# Nanobody design against the Miro domain of zebrafish Mitochondrial Rho GTPase 2

A tyrosine on a β-strand marks this site on the Miro domain of Mitochondrial Rho GTPase 2 from *Danio rerio*. Aliphatic side chains line the surrounding strands, and the loops contribute charged ones. All structures and binding outcomes described here come from computation, not measurement.

Target sequence: RTVFLCKVIGPRGTGKTDFLRAFLQRSTERSDRDPGAPSIYAINTVSIANQDKYLILEEVDVETEFLKAADAACDVACLMYDVSDPDSFNYCASIYKQHYMDSGIPCVVLGSKADLVEVKQHHGMSPSEFCYKHRLPSPLHFSALLTHTHTHIYSKLTWAAMY

Starting nanobody: ELQLVESGGGLVQAGGSLTVSCAASGRTSGIILMGWSRQAPGKERELVAVIMINGGTLYADTVKGRFTISRDNAKNTLYLQMNSLKPEDTAMYYCAAVVYRGTSDLYWGQGTQVTVSG

Backbone model:
Amino acid sequence: RTVFLCKVIGPRGTGKTDFLRAFLQRSTERSDRDPGAPSIYAINTVSIANQDKYLILEEVDVETEFLKAADAACDVACLMYDVSDPDSFNYCASIYKQHYMDSGIPCVVLGSKADLVEVKQHHGMSPSEFCYKHRLPSPLHFSALLTHTHTHIYSKLTWAAMY
Amino acid sequence: ELQLVESGGGLVQAGGSLTVSCAASGRTSGIILMGWSRQAPGKERELVAVIMINGGTLYADTVKGRFTISRDNAKNTLYLQMNSLKPEDTAMYYCAAVVYRGTSDLYWGQGTQVTVSG
């Protein structure tokens, strides 16, 4: 297997577009985009055991907790919450339970804006507790401002998809 | 099984234009993107352009503004319009498709040669 589709899902304003932009900038210069339209896709290579794999990130634009089956279909789901927004993880937990928990699709929880102070989420479980309970990898953390956070996230997403 | 067959390659003068095509046949359900890669002698294969099922496109920096990828969804045919061709564009051009059916799989065509002289 040489190509993996990752759906990036989370509430609006959590930084999904910035995450895709950071991935594109690793080896590919992006063309100008419509300033009013977020990027939906990013494609780049990820080196796994000295072999190049293609990782495709697809940003899913959501208005509700309900996704269509086609929106949820992927090799790995990246469930993004904002570490500084106490209501953002509850959306991710709901999406996981509705679409991924019994699906066999690997999921990775990603806390965005990791340069900010992390607040307690109003879900009832912390993201770490949720991941432990559901046998998911421990949450990863991303900041568009802290570039050292990027490389291992792409590798973890790719490993999870291969797994 | 999905098959990809390229056509339209050939010899063209520098500054010229050429369109290559890729016909997808067989089991075509589940295609989520198609694209073009190229490989020049002695070099690694490089991604040239990608088009997603929803129409979104991405281009390598070396071809931006000169190459245009498009797809005829009704015919399952992918096109690459190449303008302002340079000798450096000389390569074997490969069609690729990514298919999602519970997992993603990558399919390649056999390639079509583009040679830019002058």

Numbering runs sequentially along each chain, without an antibody scheme. Every edit is to the binder, and each trial builds on the baseline, the best design so far.

## CDR3 and the target's N-terminal segment

Trial 1 puts asparagine in place of Thr103, which rests against target Arg1. Predicted binding is about the same, so the baseline stands. The pose shifts, but asparagine still meets Arg1, suggesting that either neutral polar side chain serves.

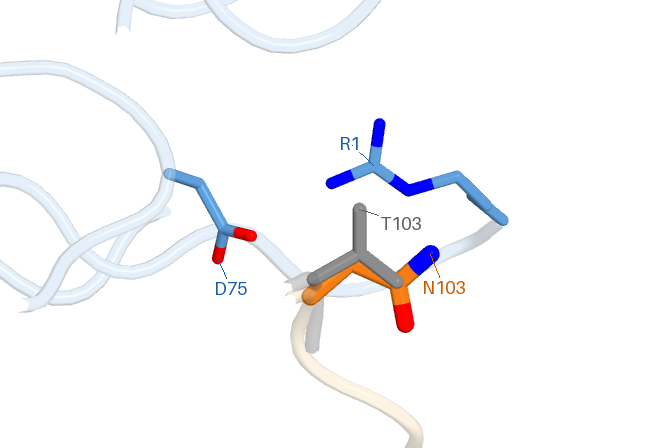
Asparagine (orange) in place of Thr103 (gray), with target Arg1 and Asp75 (blue). Throughout, dashed lines are the polar contacts of just the one model drawn; the text goes by what most predictions agree on, which may be fewer bonds.

Trial 2 combines isoleucine in place of Tyr100 with histidine in place of Ser104. The tyrosine lies against target Ala73, Cys74 and Asp75 and hydrogen-bonds to the Cys74 backbone. The serine touches target Val3 and hydrogen-bonds to Asp75 through both backbone and side chain. Predicted binding is far weaker. No reliable pose emerges, possibly because both sets of hydrogen bonds are disturbed.

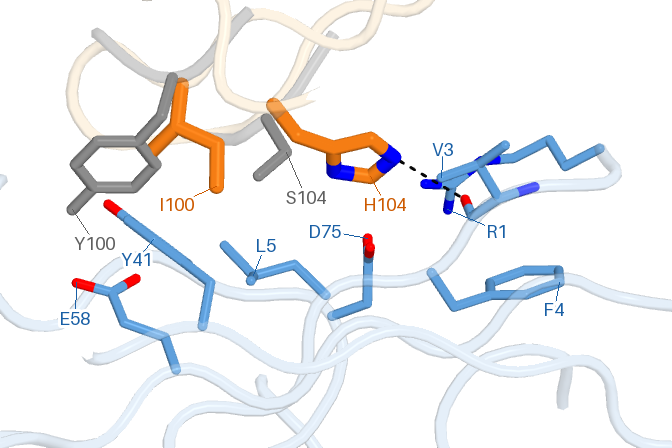
Isoleucine in place of Tyr100 and histidine in place of Ser104, the old binder overlaid on the new pose, near target Val3, Leu5, Tyr41 and Asp75.

## Across the three binding loops

Trial 3 introduces glycine in place of both Asn54, which contacts target Tyr41, and Thr103, which contacts target Arg1. The result is slightly weaker predicted binding. In a shifted pose, Gly54 has no lasting contact and Gly103 only grazes target Asp75. Lost packing or added flexibility could be responsible.

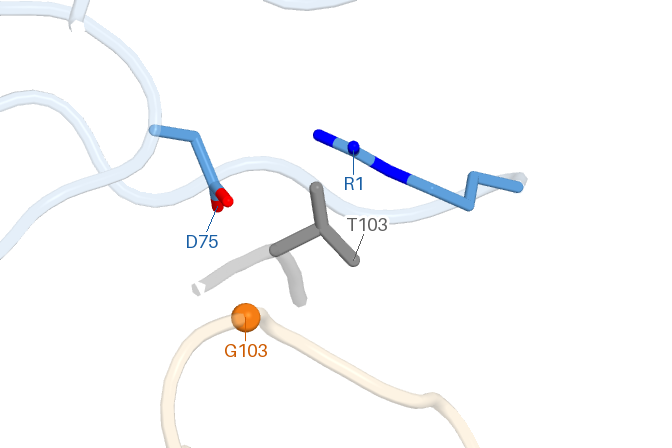
Glycine in place of Thr103, with target Arg1 and Asp75.

Trial 4 tests glutamate in place of Leu33, which sits against target Ile56, and methionine in place of Asp105, which brushes target Val3. Predicted binding weakens. The binder shifts, Glu33 scarcely reaches target Ile43 and Ile56, and Met105 finds no consistent partner. A carboxylate probably suits these isoleucines poorly, though the edits are not separated.

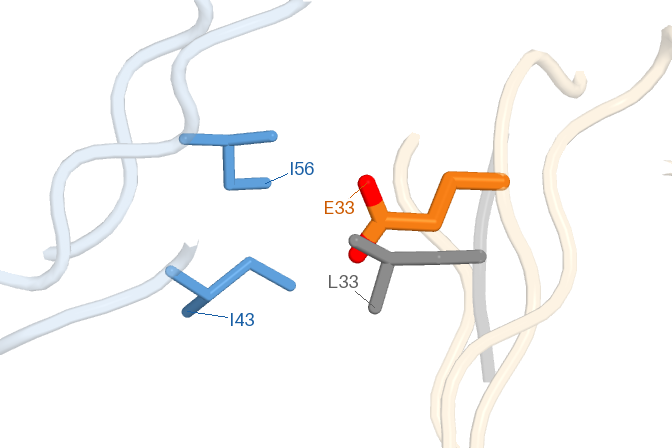
Glutamate in place of Leu33, with target Ile43 and Ile56.

Trial 5 uses phenylalanine in place of Ser29, which has no regular target contact, and glutamate in place of Thr103, beside target Arg1. Predicted binding is stronger, and both edits enter the baseline. Glu103 keeps the packing and adds a salt bridge to Arg1, while Phe29 remains unengaged. Charge pairing is a plausible cause, but a contribution from Phe29 cannot be excluded.

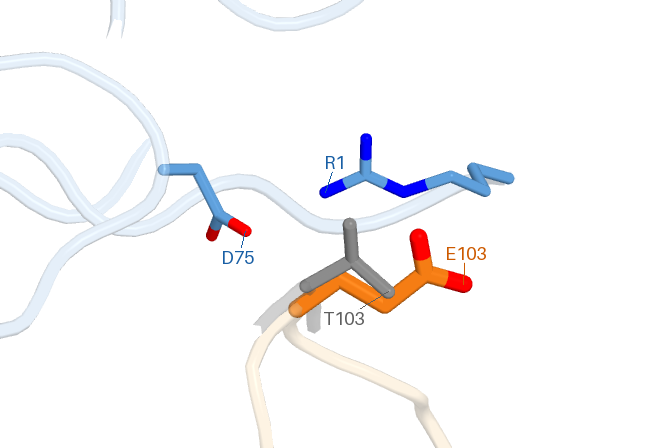
Glutamate in place of Thr103, with target Arg1 and Asp75.

## CDR3 and CDR2 over the strands

Trial 6 pairs isoleucine in place of Val98, which touches target Val3 and Ile56, with proline in place of Ser104, the partner of target Val3 and Asp75. Predicted binding becomes much weaker, and the binder cannot be placed with confidence. Proline lacks both a hydroxyl and a backbone NH, so it probably forfeits the bonds to Asp75; isoleucine may add crowding.

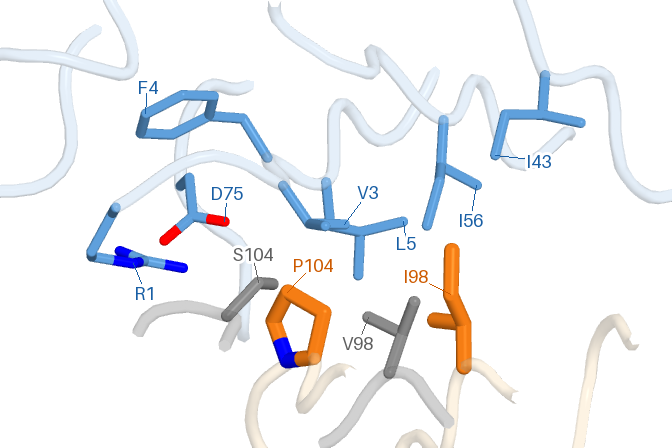
Isoleucine in place of Val98 and proline in place of Ser104, near target Val3, Ile56 and Asp75.

Trial 7 again has proline in place of Ser104, now with asparagine in place of Met52, which lies on target Tyr41 and Ile43. This pair gives weaker predicted binding. The pose moves, and Pro104 meets target Val3, Phe4 and Ile56 without bonding to Asp75. Asn52 hydrogen-bonds to the target's Ser39 backbone and touches Ile40 and Tyr41. These contacts apparently do not repay those lost.

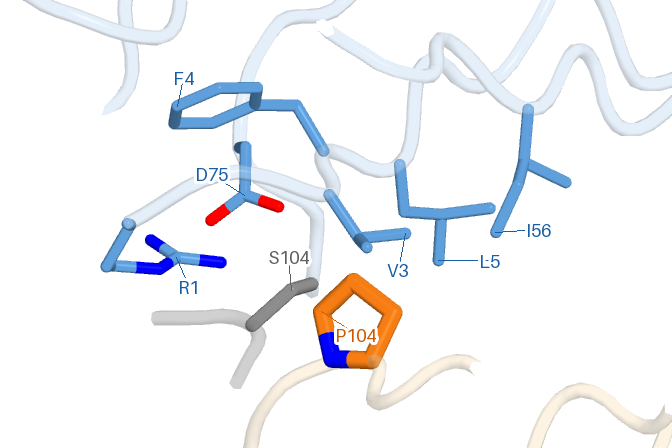
Proline in place of Ser104, near target Val3, Phe4, Ile56 and Asp75.

Trial 8 sets histidine in place of Asn54, next to target Tyr41, and tryptophan in place of Ser104, next to target Val3 and Asp75. Binding is predicted to be far weaker. There is no dependable pose to interpret, although an indole may be too large for the serine's space.

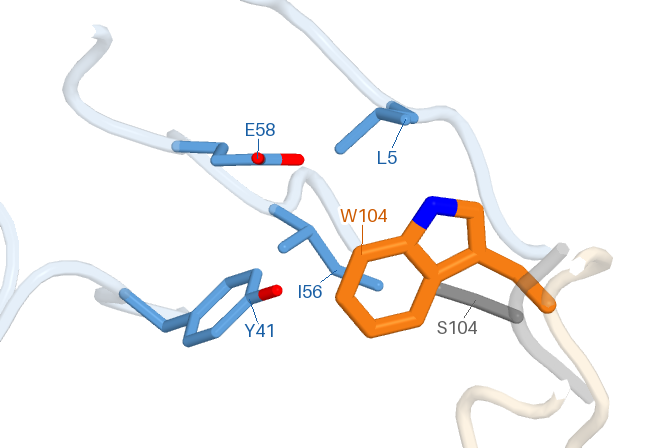
Tryptophan in place of Ser104, the old binder overlaid on the new pose, with target Leu5, Tyr41, Ile56 and Glu58.

Trial 9 makes one edit, tyrosine in place of Met52, over target Tyr41 and Ile43. Predicted binding strengthens, and Tyr52 is carried forward. It keeps the same partners, while binder Tyr100 gains target Leu5 and binder Val50 and Leu58 leave Ile43. A rigid ring probably covers this patch better than flexible methionine.

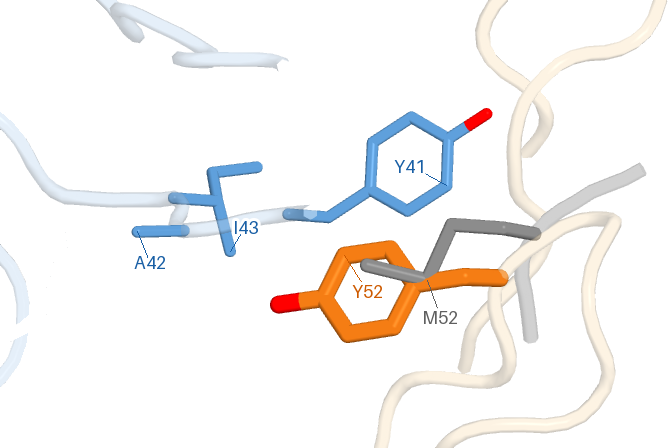
Tyrosine in place of Met52, with target Tyr41, Ala42 and Ile43.

Trial 10 applies isoleucine in place of Val98 and proline in place of Ser104 to this baseline. The valine still touches target Val3 and Ile56; the serine keeps its contacts and also hydrogen-bonds to the target's Leu5 backbone. Once more, predicted binding is far weaker, with no trustworthy pose. Tyr52 evidently cannot offset this pair.

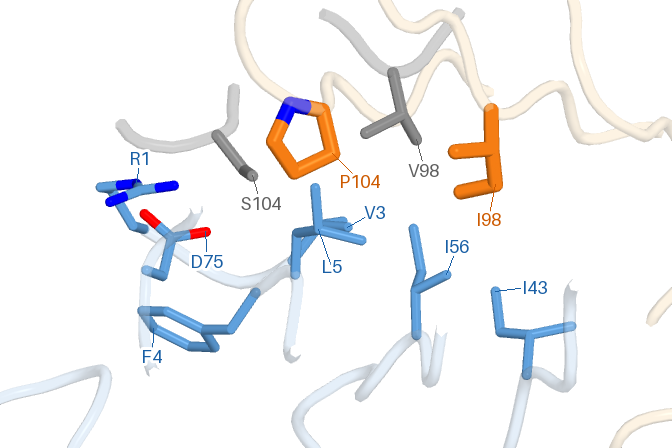
Isoleucine in place of Val98 and proline in place of Ser104, near target Val3, Leu5, Ile56 and Asp75.

## CDR2 and the interface rim

Trial 11 brings phenylalanine in place of Tyr52, on target Tyr41 and Ile43, and glutamine in place of Leu58, on target Leu24. Predicted binding is far stronger, and the baseline takes both. Phe52 adds target Ala42 to its contacts, and binder Val50 returns to Ile43. Gln58 retains Leu24 and hydrogen-bonds to the target's Ile43 backbone. Shedding the hydroxyl may improve nonpolar packing while the amide satisfies a backbone group, but their shares are unknown.

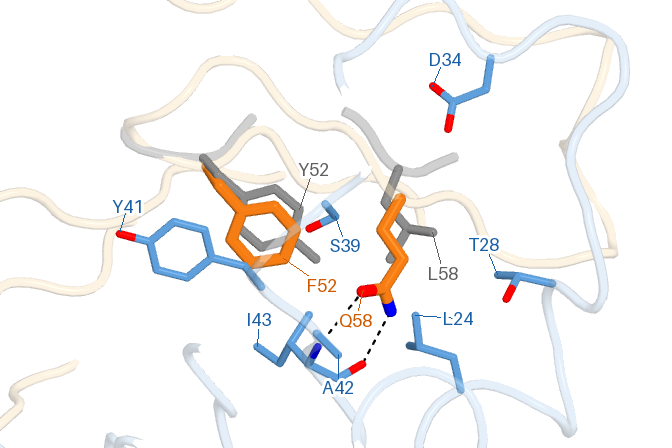
Phenylalanine in place of Tyr52 and glutamine in place of Leu58, near target Leu24, Tyr41, Ala42 and Ile43.

Trial 12 tries glutamine in place of Thr57 and arginine in place of Asp105, residues that skim target Asp34 and Val3, respectively. Predicted binding hardly changes, and neither is kept. Gln57 brushes target Gly36, and Arg105 grazes target Arg1 and Val3. Both positions seem peripheral.

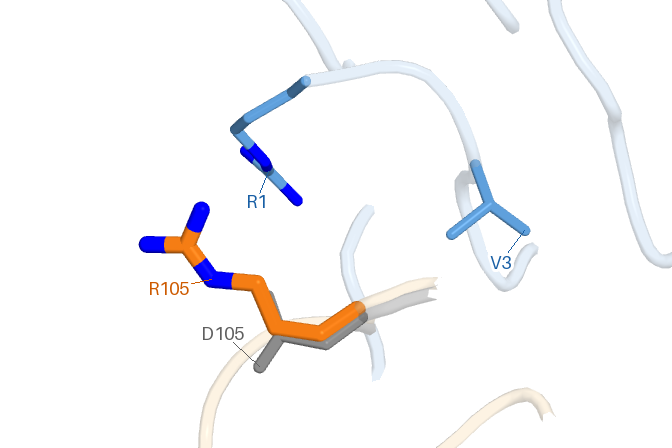
Arginine in place of Asp105, with target Arg1 and Val3.

Trial 13 puts arginine in place of Gln58, which touches target Leu24 and bonds to the Ile43 backbone. Much weaker predicted binding follows. Arginine keeps Leu24 but bonds instead to the backbone of target Pro38 and Tyr41, and comes close to target Arg26. Charge repulsion and the lost Ile43 bond probably outweigh the new bonds.

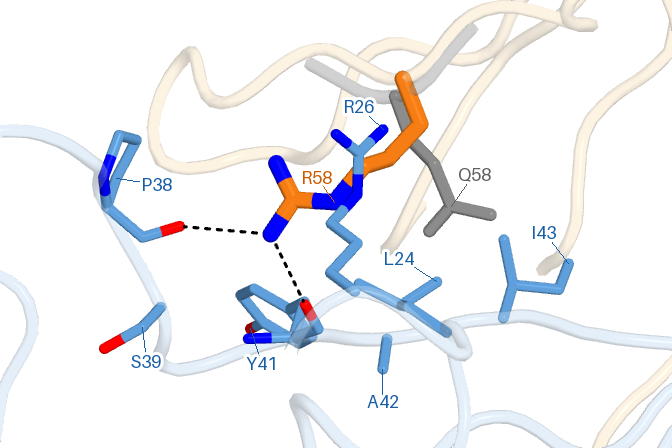
Arginine in place of Gln58, near target Leu24, Arg26, Pro38, Tyr41 and Ile43.

Trial 14 combines leucine in place of Ile53, which leans on target Tyr41, with tyrosine in place of Asp105, at the edge of target Val3. Predicted binding stays about level, leaving the baseline unchanged. Leu53 and Tyr105 only graze those respective partners, so close packing at position 53 may be dispensable.

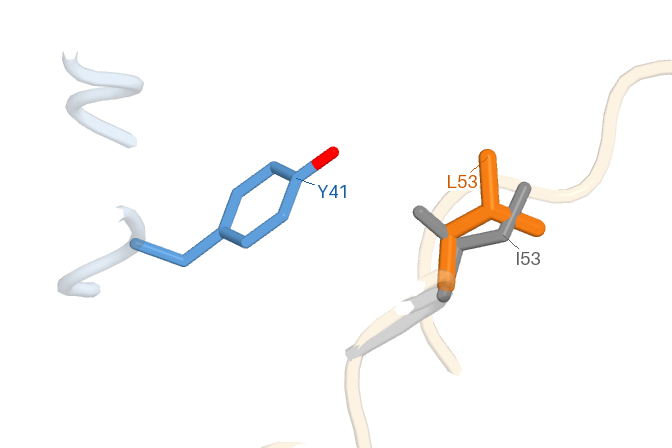
Leucine in place of Ile53, with target Tyr41.

Trial 15 tests glutamine in place of Gly55, which lacks a stable contact, and leucine in place of Thr57, which skims target Asp34. There is little difference in predicted binding, and the baseline holds. Gln55 stays unengaged and Leu57 just reaches target Pro38 and Ser39, probably burying little surface.

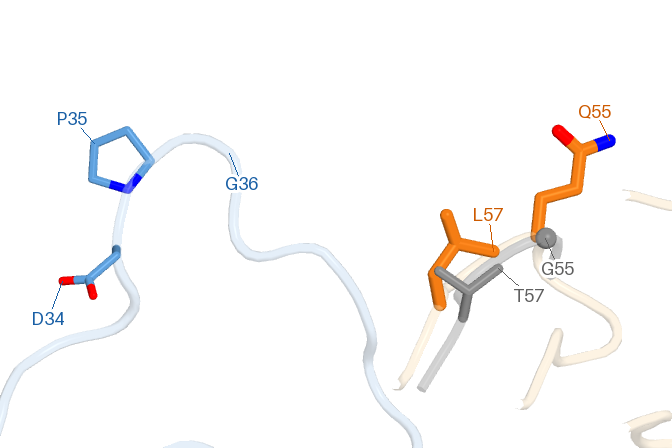
Glutamine in place of Gly55 and leucine in place of Thr57, with target Asp34, Pro35 and Gly36.

## Around target Val3

Trial 16 introduces valine in place of Ile53, on target Tyr41, and tryptophan in place of Ser104, which touches target Val3 and bonds to Asp75. Predicted binding is much weaker. Val53 loses steady contact, and Trp104 lies on target Leu5 without the Asp75 bonds. Binder Ile32 and Leu33 also lose target Leu5 and Ile56, respectively, suggesting that the indole disrupts neighbouring packing, though valine may contribute.

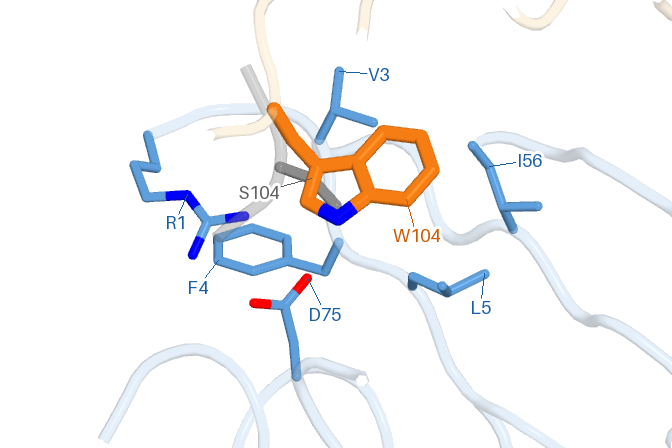
Tryptophan in place of Ser104, near target Val3, Leu5, Ile56 and Asp75.

Trial 17 has leucine in place of Val98, against target Val3 and Ile56. This edit alone makes predicted binding far weaker. Leucine keeps both partners, so its own contacts do not explain the result. Binder Val50 loses target Ile43 and Phe52 loses target Ala42, hinting that the extra bulk unseats CDR2.

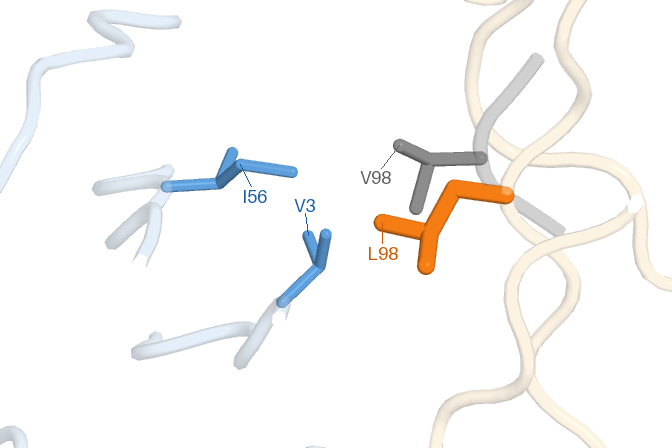
Leucine in place of Val98, with target Val3 and Ile56.

## The whole interface

The best design comes from trial 11 and carries Phe29, Phe52, Gln58 and Glu103. Its predicted binding is far stronger than the starting nanobody's, and its interface is modelled with confidence.

Final nanobody: ELQLVESGGGLVQAGGSLTVSCAASGRTFGIILMGWSRQAPGKERELVAVIFINGGTQYADTVKGRFTISRDNAKNTLYLQMNSLKPEDTAMYYCAAVVYRGESDLYWGQGTQVTVSG

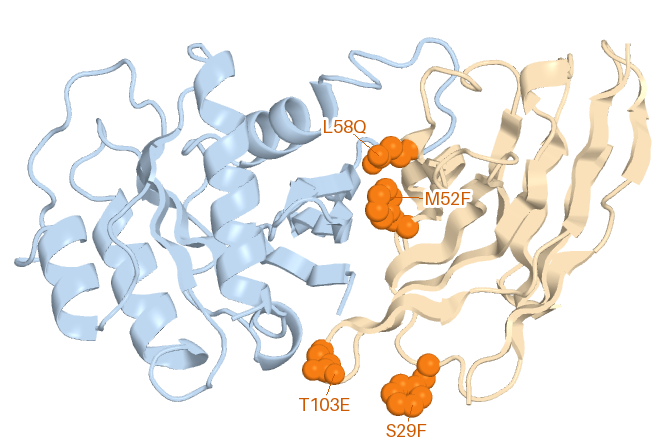
The final complex, with the target pale blue, the binder pale orange and side chains that differ from the start as orange spheres.

The predictions favor nonpolar packing across the strands, bordered by hydrogen bonds. In CDR2, that means an aromatic ring at position 52 over target Tyr41 and Ile43, best as phenylalanine paired with a neutral Gln58 that reaches the Ile43 backbone. In CDR1, hydrophobic Ile32 and Leu33 cover target Leu5 and Ile56.

In CDR3, they favor compact Val98 against target Val3 and Ile56, Tyr100 bonded to the target's Cys74 backbone, small polar Ser104 at target Asp75, and probably glutamate at 103 near target Arg1. Support for those last three preferences comes from paired edits.

The predictions disfavor arginine at binder position 58 and leucine at 98 and, less directly, glutamate at 33 and proline or bulky rings at 104. The edits tried at binder positions 55, 57 and 105 bring no predicted gain.